Biochemist: The target is a Streptomyces killer toxin-like beta/gamma crystallin domain-containing protein from Actinomycetes.

Target sequence: MSLTKSRRRKTLQLTGTALGALVLTVATSGAAQANPMQAECSTTGAYGYVYSDWYGSDTRIDFSMTFTDMLADGHHVRARLVTTDVNNVRKNWPWHYNYGGNNTSVDVNSYATNSSGIFNWGIQVARYEGDTYLNSCTNWIV

Starting nanobody, numbered sequentially: QVQLVESGGGLVQAGGSLRLSCAASGSISSSYLTGWYRQAPGKQRELVAAITSSGKIRYADSVKGRFTLSRDNAKNTVYLQMNSLKPEDTAVYYCNVRSSYQYWGQGTQVTVSS

Predicted complex (target, then binder):
């Protein structure tokens, strides 16, 4: 025996409420979305990523970078850290090289310092024939 | 883990002011970088202002002289004072904190009417 009463009707009564443009300043709360400090990119024939388990300094990044040759064509792959500083000046850090050919990867553990601060960072992955640029990709952590 | 609570958004007439707040559950003074990004409909998210652990502050060129970023380490809070607001400032504003991970708030809407 169960008599269920549906009481969904709250009377919609107009009690003389002034219709204002209610600007609700909504304080958005909740767990922040955690993202790794990582950036990656692909181009024709190359892939790479960079990450850091950073904390504790705004003028230094310690990073790990892996980049892969994905094309059996005799061209080599390069990758480098890229950063921007307090004045929005981009710095391209020294290249690292992969001459190992198709399906080979190079791992780098290194660091970069800039007394003007490191406000953003990422990776550029590029393909070259000797010193001749072929293609590249760049991606940033933000 | 870090929780971020953003507040202070709303509707304002051009030329007006708003102050955004981002309160963090962790210490933001130990973070690599803390600041604000914004995204307008159909556009990519862009930097507005960010402050480093040592106190260096970077502003987007479009907001220099109008917006001021500040930090209160005792309250674990970062503020964005937005003056001389323009319709082009209309966007969702996101708090960002970077340490071992980066964290984003859920965003607060700022709408600047003509």
């Amino acid at each position: 025996m169960s008599l269920t009463k549906s009481r969904r009707r709250k009377t919609l009564q107009l009690t003389g409420t002034a219709l204002g443009a209610l600007v609700l300043t909504v304080a958005t709360s909740g767990a922040a979305q955690a993202n790794p400090m990582q950036a990656e990119c692909s181009t024709t024939g190359a892939y790479g990523y960079v990450y850091s388990d950073w904390y504790g300094s705004d003028t230094r990044i310690d990073f790990s970078m892996t980049f892969t040759d994905m094309l059996a064509d005799g061209h080599h792959v390069r990758a480098r850290l890229v950063t921007t500083d307090v004045n929005n000046v981009r710095k391209n850090w020294p290249w690292h090289y992969n001459y190992g050919g198709n399906n080979t990867s190079v791992d780098v553990n290194s660091y970069a310092t800039n007394s003007s601060g490191i406000f953003n960072w990422g990776i550029q992955v590029a393909r070259y024939e000797g010193d001749t640029y072929l293609n590249s990709c760049t991606n940033w952590i933000v | 883990q870090v929780q971020l609570v953003e507040s202070g958004g709303g509707l304002v007439q051009a030329g007006g002011s708003l102050r955004l707040s981002c309160a963090a559950s962790g210490s933001i003074s130990s973070s690599y970088l803390t600041g604000w990004y914004r995204q307008a409909p159909g556009k990519q998210r862009e930097l507005v202002a960010a402050i480093t652990s040592s106190g260096k502050i970077r502003y987007a060129d479009s907001v220099k002289g109008r917006f001021t970023l500040s930090r209160d380490n005792a309250k674990n809070t970062v503020y964005l004072q937005m003056n001389s607001l323009k319709p082009e400032d209309t966007a969702v504003y996101y708090c960002n904190v970077r340490s071992s991970y980066q964290y984003w708030g859920q965003g607060t809407q700022v709408t600047v009417s003509s």

Structural biologist: All structures and binding outcomes here are computed predictions, not measurements.

Biochemist: What does Leu33Tyr/Ser54Glu, in CDR1 and CDR2, do?

Structural biologist: It is favored by the calculation and becomes the parent. Tyr33 keeps leucine's contact with target Phe119 and also reaches Trp54, plausibly suiting that aromatic patch. Glu54 gives up serine's hydrogen bonds to target Asp58 and puts a negative charge near it. The pose shifts, and binder Tyr37 gains a hydrogen bond to the target's Phe119 backbone. Tyrosine seems the likelier help, but neither change is tested alone.

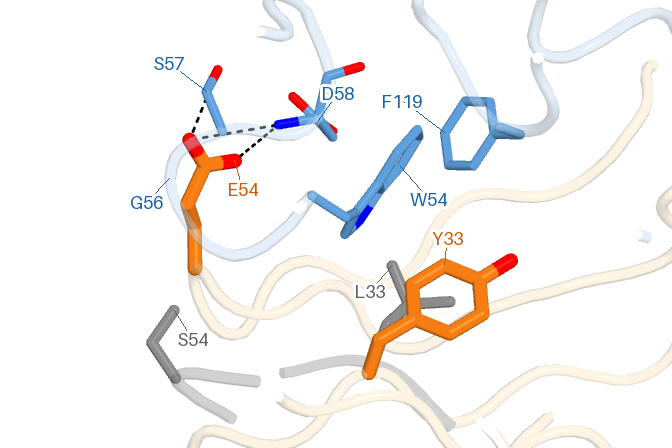
Leu33Tyr/Ser54Glu near target Trp54, Asp58 and Phe119, with old side chains overlaid in gray, new ones in orange and target residues in blue. Dashes in these pictures mark polar contacts in a single prediction; some don't hold up in repeat predictions, and the text doesn't count them.

Biochemist: And Arg98Leu/Gln102Trp in CDR3?

Structural biologist: The calculation disfavors it. Leu98 still lies against target Met37 but cannot make arginine's hydrogen bond to the Phe119 backbone. Trp102 finds hydrophobic contacts with target Trp121, Ile141 and Val142, yet loses glutamine's hydrogen bonds to the Asn35 and Ile141 backbones. The added packing apparently fails to replace those polar anchors.

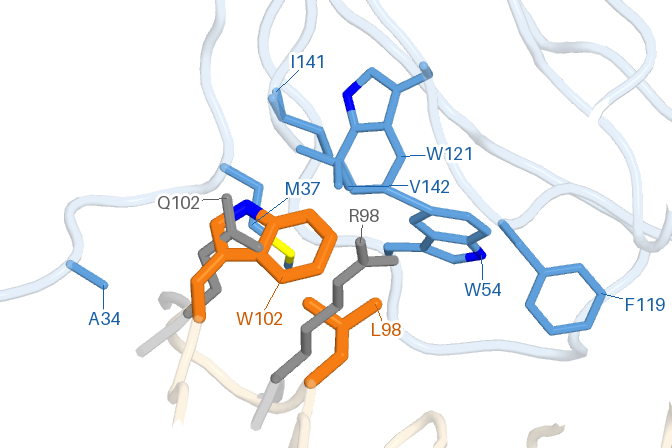
Arg98Leu/Gln102Trp among target Met37, Phe119, Trp121 and Ile141.

Biochemist: What about aromatic rings in CDR1 and CDR3, with Ser31Phe/Arg98Tyr?

Structural biologist: That mutant is strongly disfavored. In the parent, Ser31 has no stable target contact, while Arg98 engages target Met37 and Phe119. No reliable complex emerges for the mutant, so I cannot say what either ring does.

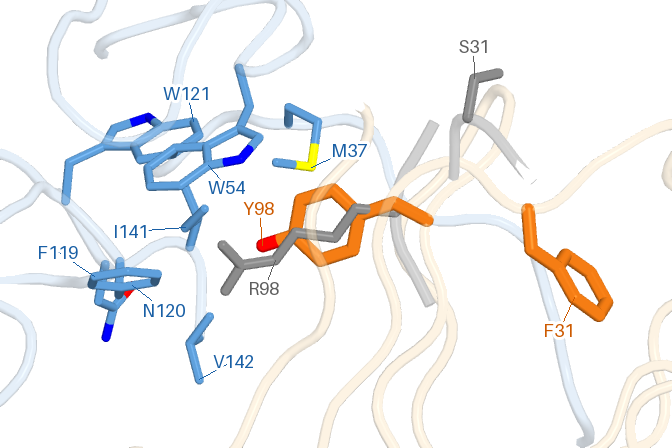
Ser31Phe/Arg98Tyr placed on the parent's pose, with target Met37, Trp54 and Phe119.

Biochemist: How does Tyr59Lys/Arg98Leu fare?

Structural biologist: It too is heavily disfavored by the calculation. CDR2 position 59 only grazes target Val86 with either side chain. Leu98 contacts target Met37 and Trp121, again without the bond to Phe119. That loss may contribute, though the contacts don't explain so large a drop.

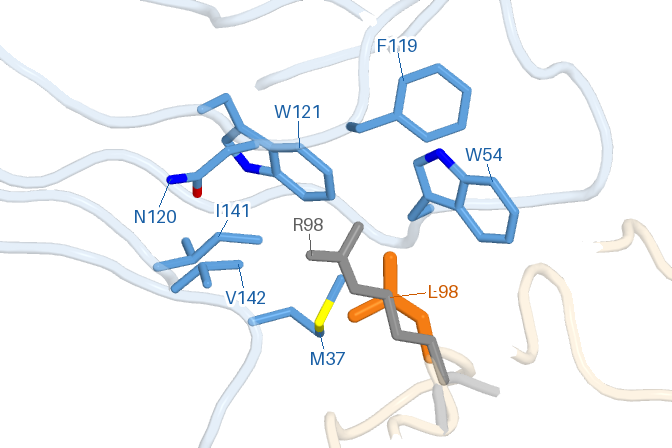
Arg98Leu beside target Met37, Phe119 and Trp121.

Biochemist: What happens with Gln102Gly/Tyr103Arg, at the end of CDR3?

Structural biologist: The calculation disfavors it sharply and gives no dependable pose. The parent's Gln102 pairs its backbone with target Asn35, and Tyr103 rests on target Gln33 and Ala34. A flexible glycine and a charged arginine may both be poor ways to hold that loop.

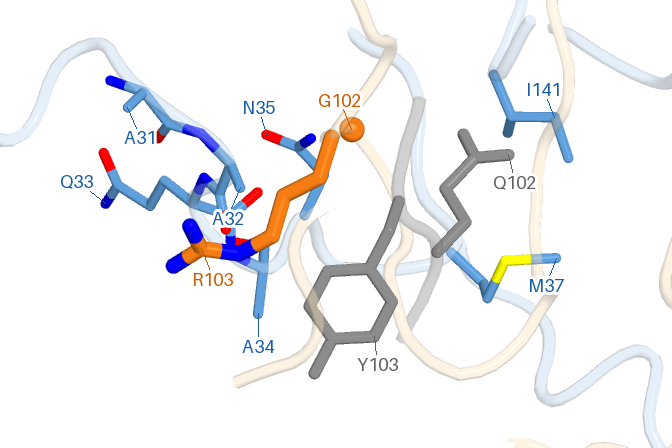
Gln102Gly/Tyr103Arg placed on the parent's pose, near target Gln33, Ala34 and Asn35.

Biochemist: And Arg98Glu/Tyr103Val?

Structural biologist: It is disfavored by a wide margin, again with no trustworthy pose. Glutamate reverses the charge at 98 and cannot donate a hydrogen bond to the target backbone, while valine offers the target's Gln33 and Ala34 less surface than tyrosine. Either could be responsible.

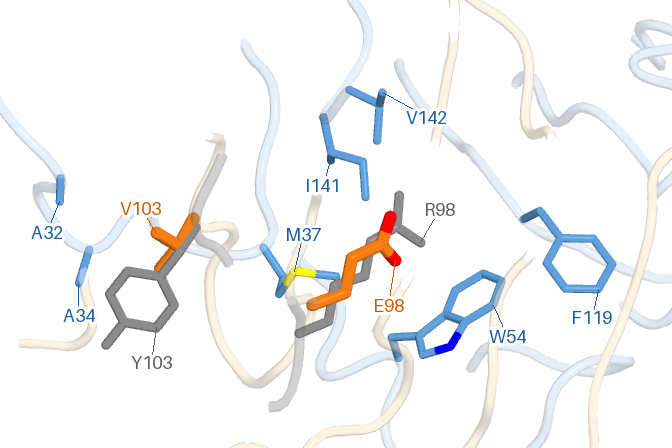
Arg98Glu/Tyr103Val placed on the parent's pose, near target Ala34, Met37 and Phe119.

Biochemist: What about Ser53Pro/Arg58Ile in CDR2?

Structural biologist: The calculation is essentially indifferent, so the parent stays. Pro53 settles against target Gly56, where serine hardly touched the loop. Ile58 trades arginine's salt bridge with target Asp58 for contact with Val86, and still meets Phe119. Binder Lys56 takes over the salt bridge, which may offset the loss.

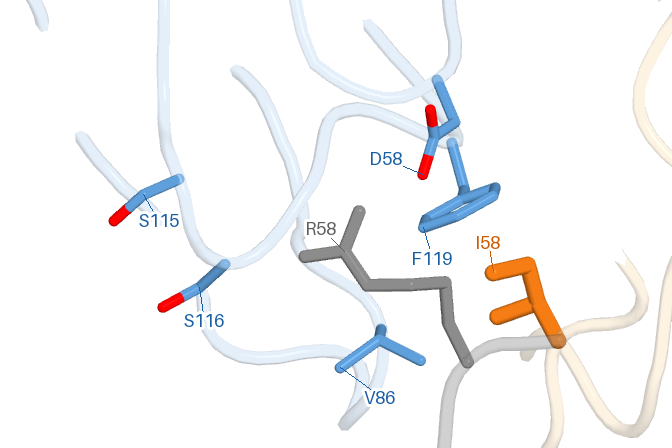
Arg58Ile near target Asp58, Val86 and Phe119.

Biochemist: And Arg58Ser alone?

Structural biologist: This one is favored by the calculation and becomes the parent. Ser58 keeps contact with target Phe119 without the salt bridge. The pose shifts: binder Val2 pairs its backbone with target Ala32, Leu4 rests on that same residue, and Glu54 no longer sits close to target Asp58. The shorter side chain may let the nanobody seat better.

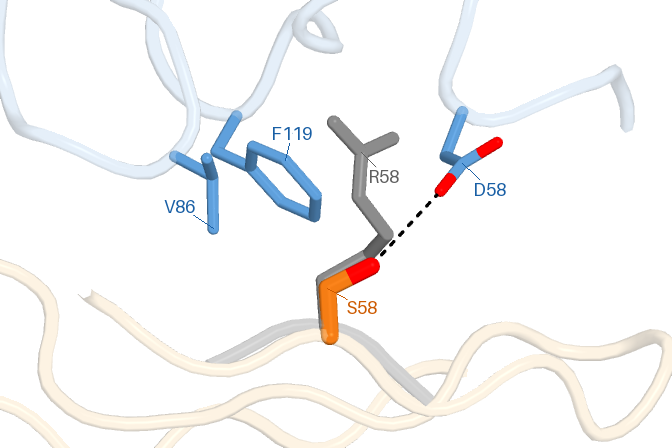
Arg58Ser, with the old binder overlaid on the new pose, near target Asp58, Val86 and Phe119.

Biochemist: What does Ser31Pro do in CDR1?

Structural biologist: It is neither favored nor disfavored, and is not kept. Serine only brushes target Tyr55, and proline makes no lasting contact. A few contacts elsewhere come and go, but this position seems to carry little of the interface.

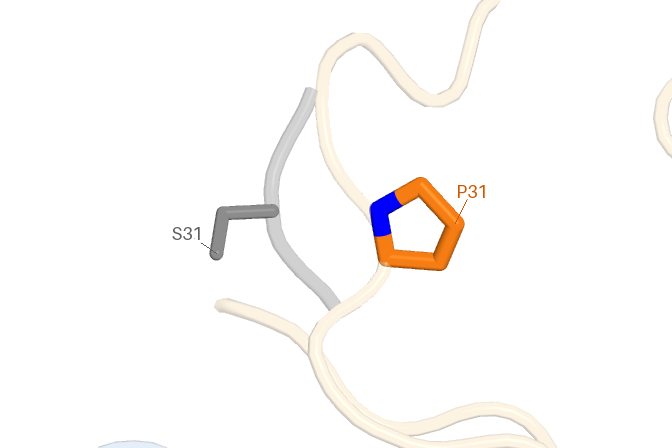
Ser31Pro, with no target residue close enough to draw.

Biochemist: What if position 58 shrinks further, with Ser58Gly?

Structural biologist: That is disfavored by the calculation. Glycine loses serine's contact with target Phe119 and scarcely reaches Val86. Hydrogen bonds from binder Tyr37 to target Phe119 and from Leu47 to target Asn88 also disappear. Some side chain appears useful here, perhaps to steady the surrounding contacts.

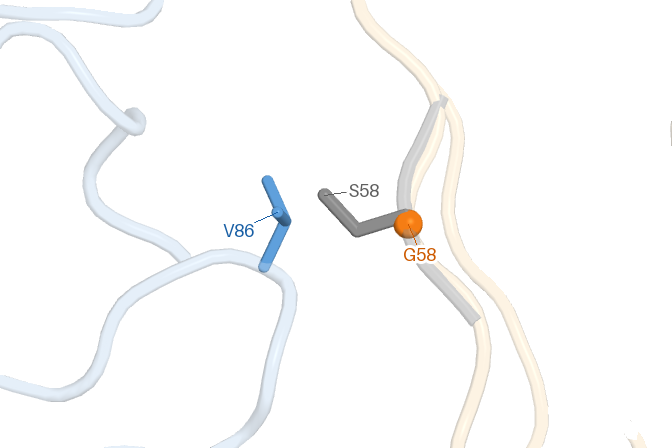
Ser58Gly, with the old binder overlaid on the new pose, near target Val86.

Biochemist: How about Thr52Arg in CDR2?

Structural biologist: The calculation disfavors it. Threonine lies against target Asp58. Arginine does too, adding contact with Ser57 and a hydrogen bond to the Gly56 backbone, but it forms no salt bridge. The pose shifts and binder Val2 loses its pairing with target Ala32, so the extra length may cost more than it brings.

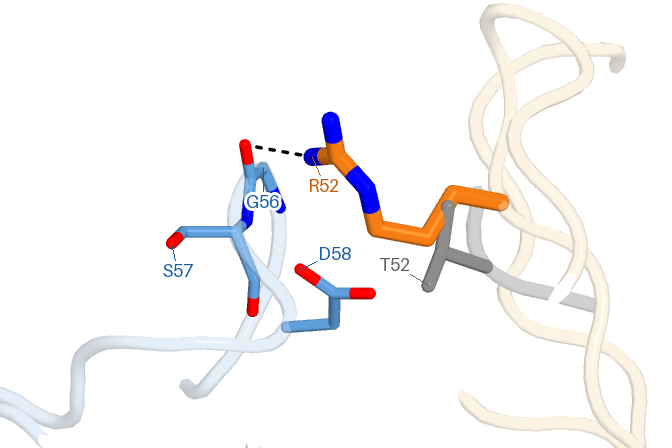
Thr52Arg against target Gly56, Ser57 and Asp58.

Biochemist: And Tyr59Thr/Tyr103Glu?

Structural biologist: The pair is disfavored. Position 59 remains marginal. Tyr103 covered target Ala32, Gln33 and Ala34, whereas glutamate just skims Asn35. As the pose moves, binder Val2 and Leu4 also let go of target Ala32. Losing the ring is the likelier cause, though it is not isolated.

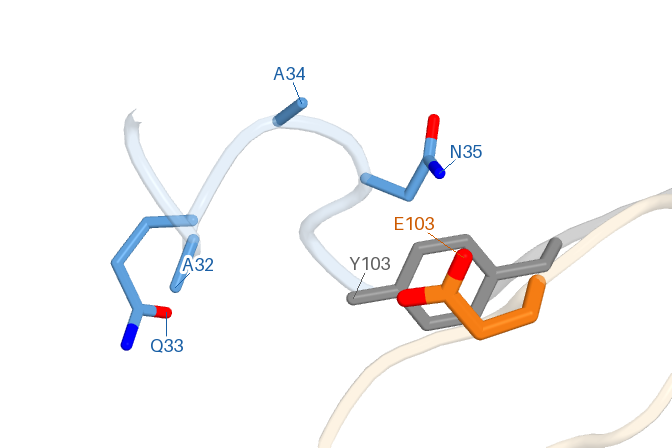
Tyr103Glu beside target Ala32, Gln33, Ala34 and Asn35.

Biochemist: What about Arg98Lys/Tyr101Gly in CDR3?

Structural biologist: It is strongly disfavored by the calculation. Lysine keeps the charge and the contacts with target Met37 and Trp54, but not the hydrogen bond to Phe119. Gly101 gives up tyrosine's packing on target Ala34 and Asn35, and the pose shifts. Charge alone may not replace arginine, but the missing ring could matter as much.

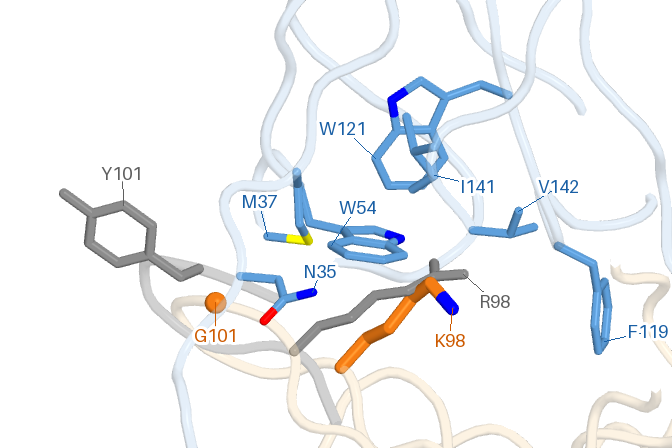
Arg98Lys/Tyr101Gly near target Asn35, Met37, Trp54 and Phe119.

Biochemist: How does Glu54Asn/Ser58Tyr do?

Structural biologist: It comes out about level, and the parent stays. Asn54 leaves target Gly56 and barely meets Asp58. Tyr58 hydrogen-bonds to target Asp58 and contacts Val86 as well as Phe119. In the shifted pose, however, binder Val2, Ala50 and Lys56 lose contacts, so gains and losses may cancel.

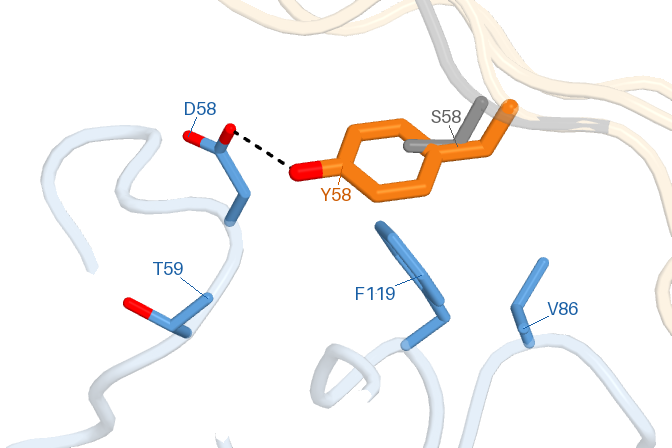
Ser58Tyr among target Asp58, Val86 and Phe119.

Biochemist: And Arg98Leu/Ser100Thr in CDR3?

Structural biologist: The calculation disfavors this mutant. Leu98 touches target Tyr55 instead of Met37, Trp54 and Phe119, and Thr100 loses serine's hydrogen bond to Tyr55. The binder shifts, and its Val2 and Leu4 leave target Ala32. Both changes remove a polar contact, so either may be at fault.

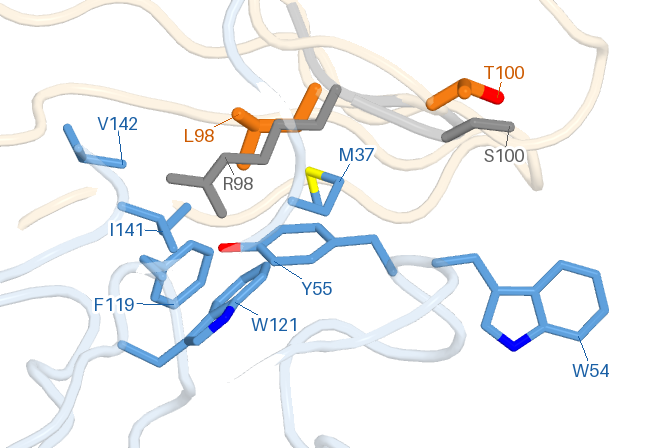
Arg98Leu/Ser100Thr near target Met37, Trp54, Tyr55 and Phe119.

Biochemist: What does Ser99Val do, between those two?

Structural biologist: It is heavily disfavored by the calculation. Serine only lightly touches target Met37, Trp54 and Tyr55, and valine only Tyr55, so the contacts don't explain it. A branched side chain might disturb the shape of CDR3.

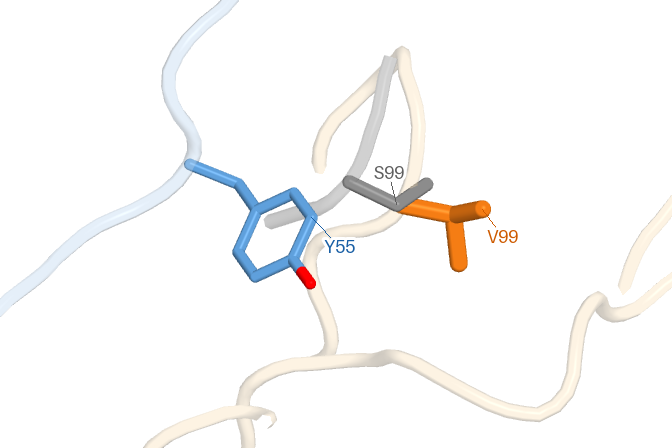
Ser99Val near target Tyr55.

Biochemist: And Ser31Ala/Glu54Ser?

Structural biologist: The calculation favors it, and both changes are kept. Ala31 has no persistent contact, where serine grazed target Tyr55. Ser54, the starting residue, swaps glutamate's contact with target Gly56 for a hydrogen bond to Asp58. The pose shifts, and binder Thr52 bonds to that aspartate too, although Tyr33 leaves target Trp54 and Tyr37 loses its bond to Phe119. A hydroxyl plausibly suits the acidic site better, but Ala31 may contribute.

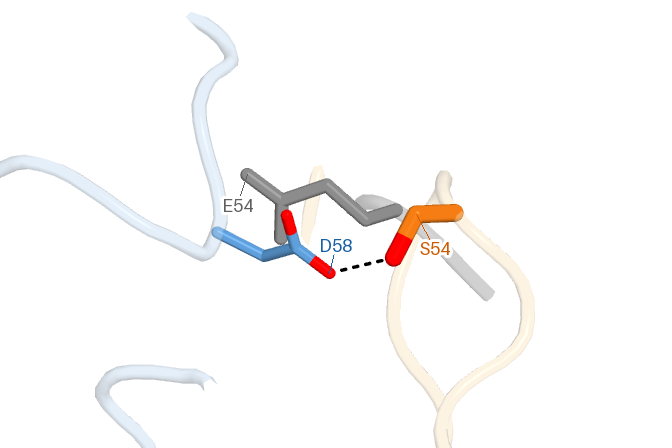
Glu54Ser, with the old binder overlaid on the new pose, beside target Asp58.

Biochemist: Which design is best overall?

Structural biologist: That last mutant, which differs from the start by Ser31Ala/Leu33Tyr/Arg58Ser. It is strongly favored over the start, and its interface is predicted with confidence.

Final sequence: QVQLVESGGGLVQAGGSLRLSCAASGSISSAYYTGWYRQAPGKQRELVAAITSSGKISYADSVKGRFTLSRDNAKNTVYLQMNSLKPEDTAVYYCNVRSSYQYWGQGTQVTVSS

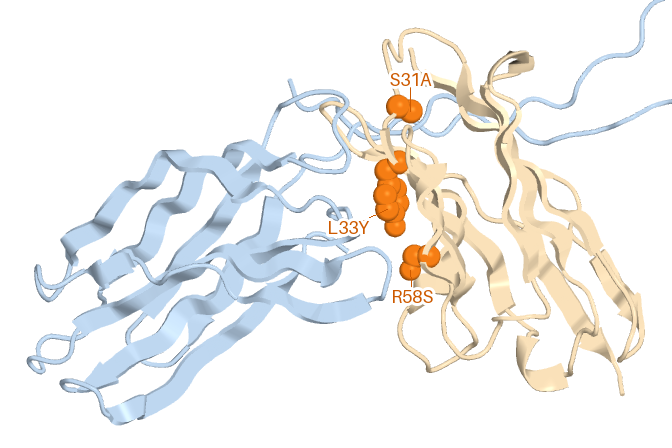
The final complex, with the target pale blue, the binder pale orange and side chains that differ from the start as orange spheres.

Biochemist: So what does this target want from a binder?

Structural biologist: The predictions favor covering target Phe119, here with binder Tyr33, Ala50, Thr52, Lys56 and Ser58. Around target Asp58, they favor small hydroxyl side chains at 52 and 54, with Lys56 supplying the salt bridge. At binder position 58, serine does better than arginine or glycine, and in the final model it hydrogen-bonds to target Asn88 and the Val86 backbone.

In CDR3, they favor keeping Arg98 for its bond to the target's Phe119 backbone, and Ser99 beside it. Tyr101, Gln102 and Tyr103 hold the target loop from Ala32 to Asn35 through ring packing and backbone pairing, helped by framework Val2 and Leu4. Apart from Ser99, these CDR3 residues are only changed in pairs, so their individual importance is inferred.

The predictions argue against arginine at 52, glycine at 58, valine at 99 and probably an acid facing target Asp58. Above all, they argue against replacing Arg98 or stripping the CDR3 tyrosines, since every mutant that does so is disfavored.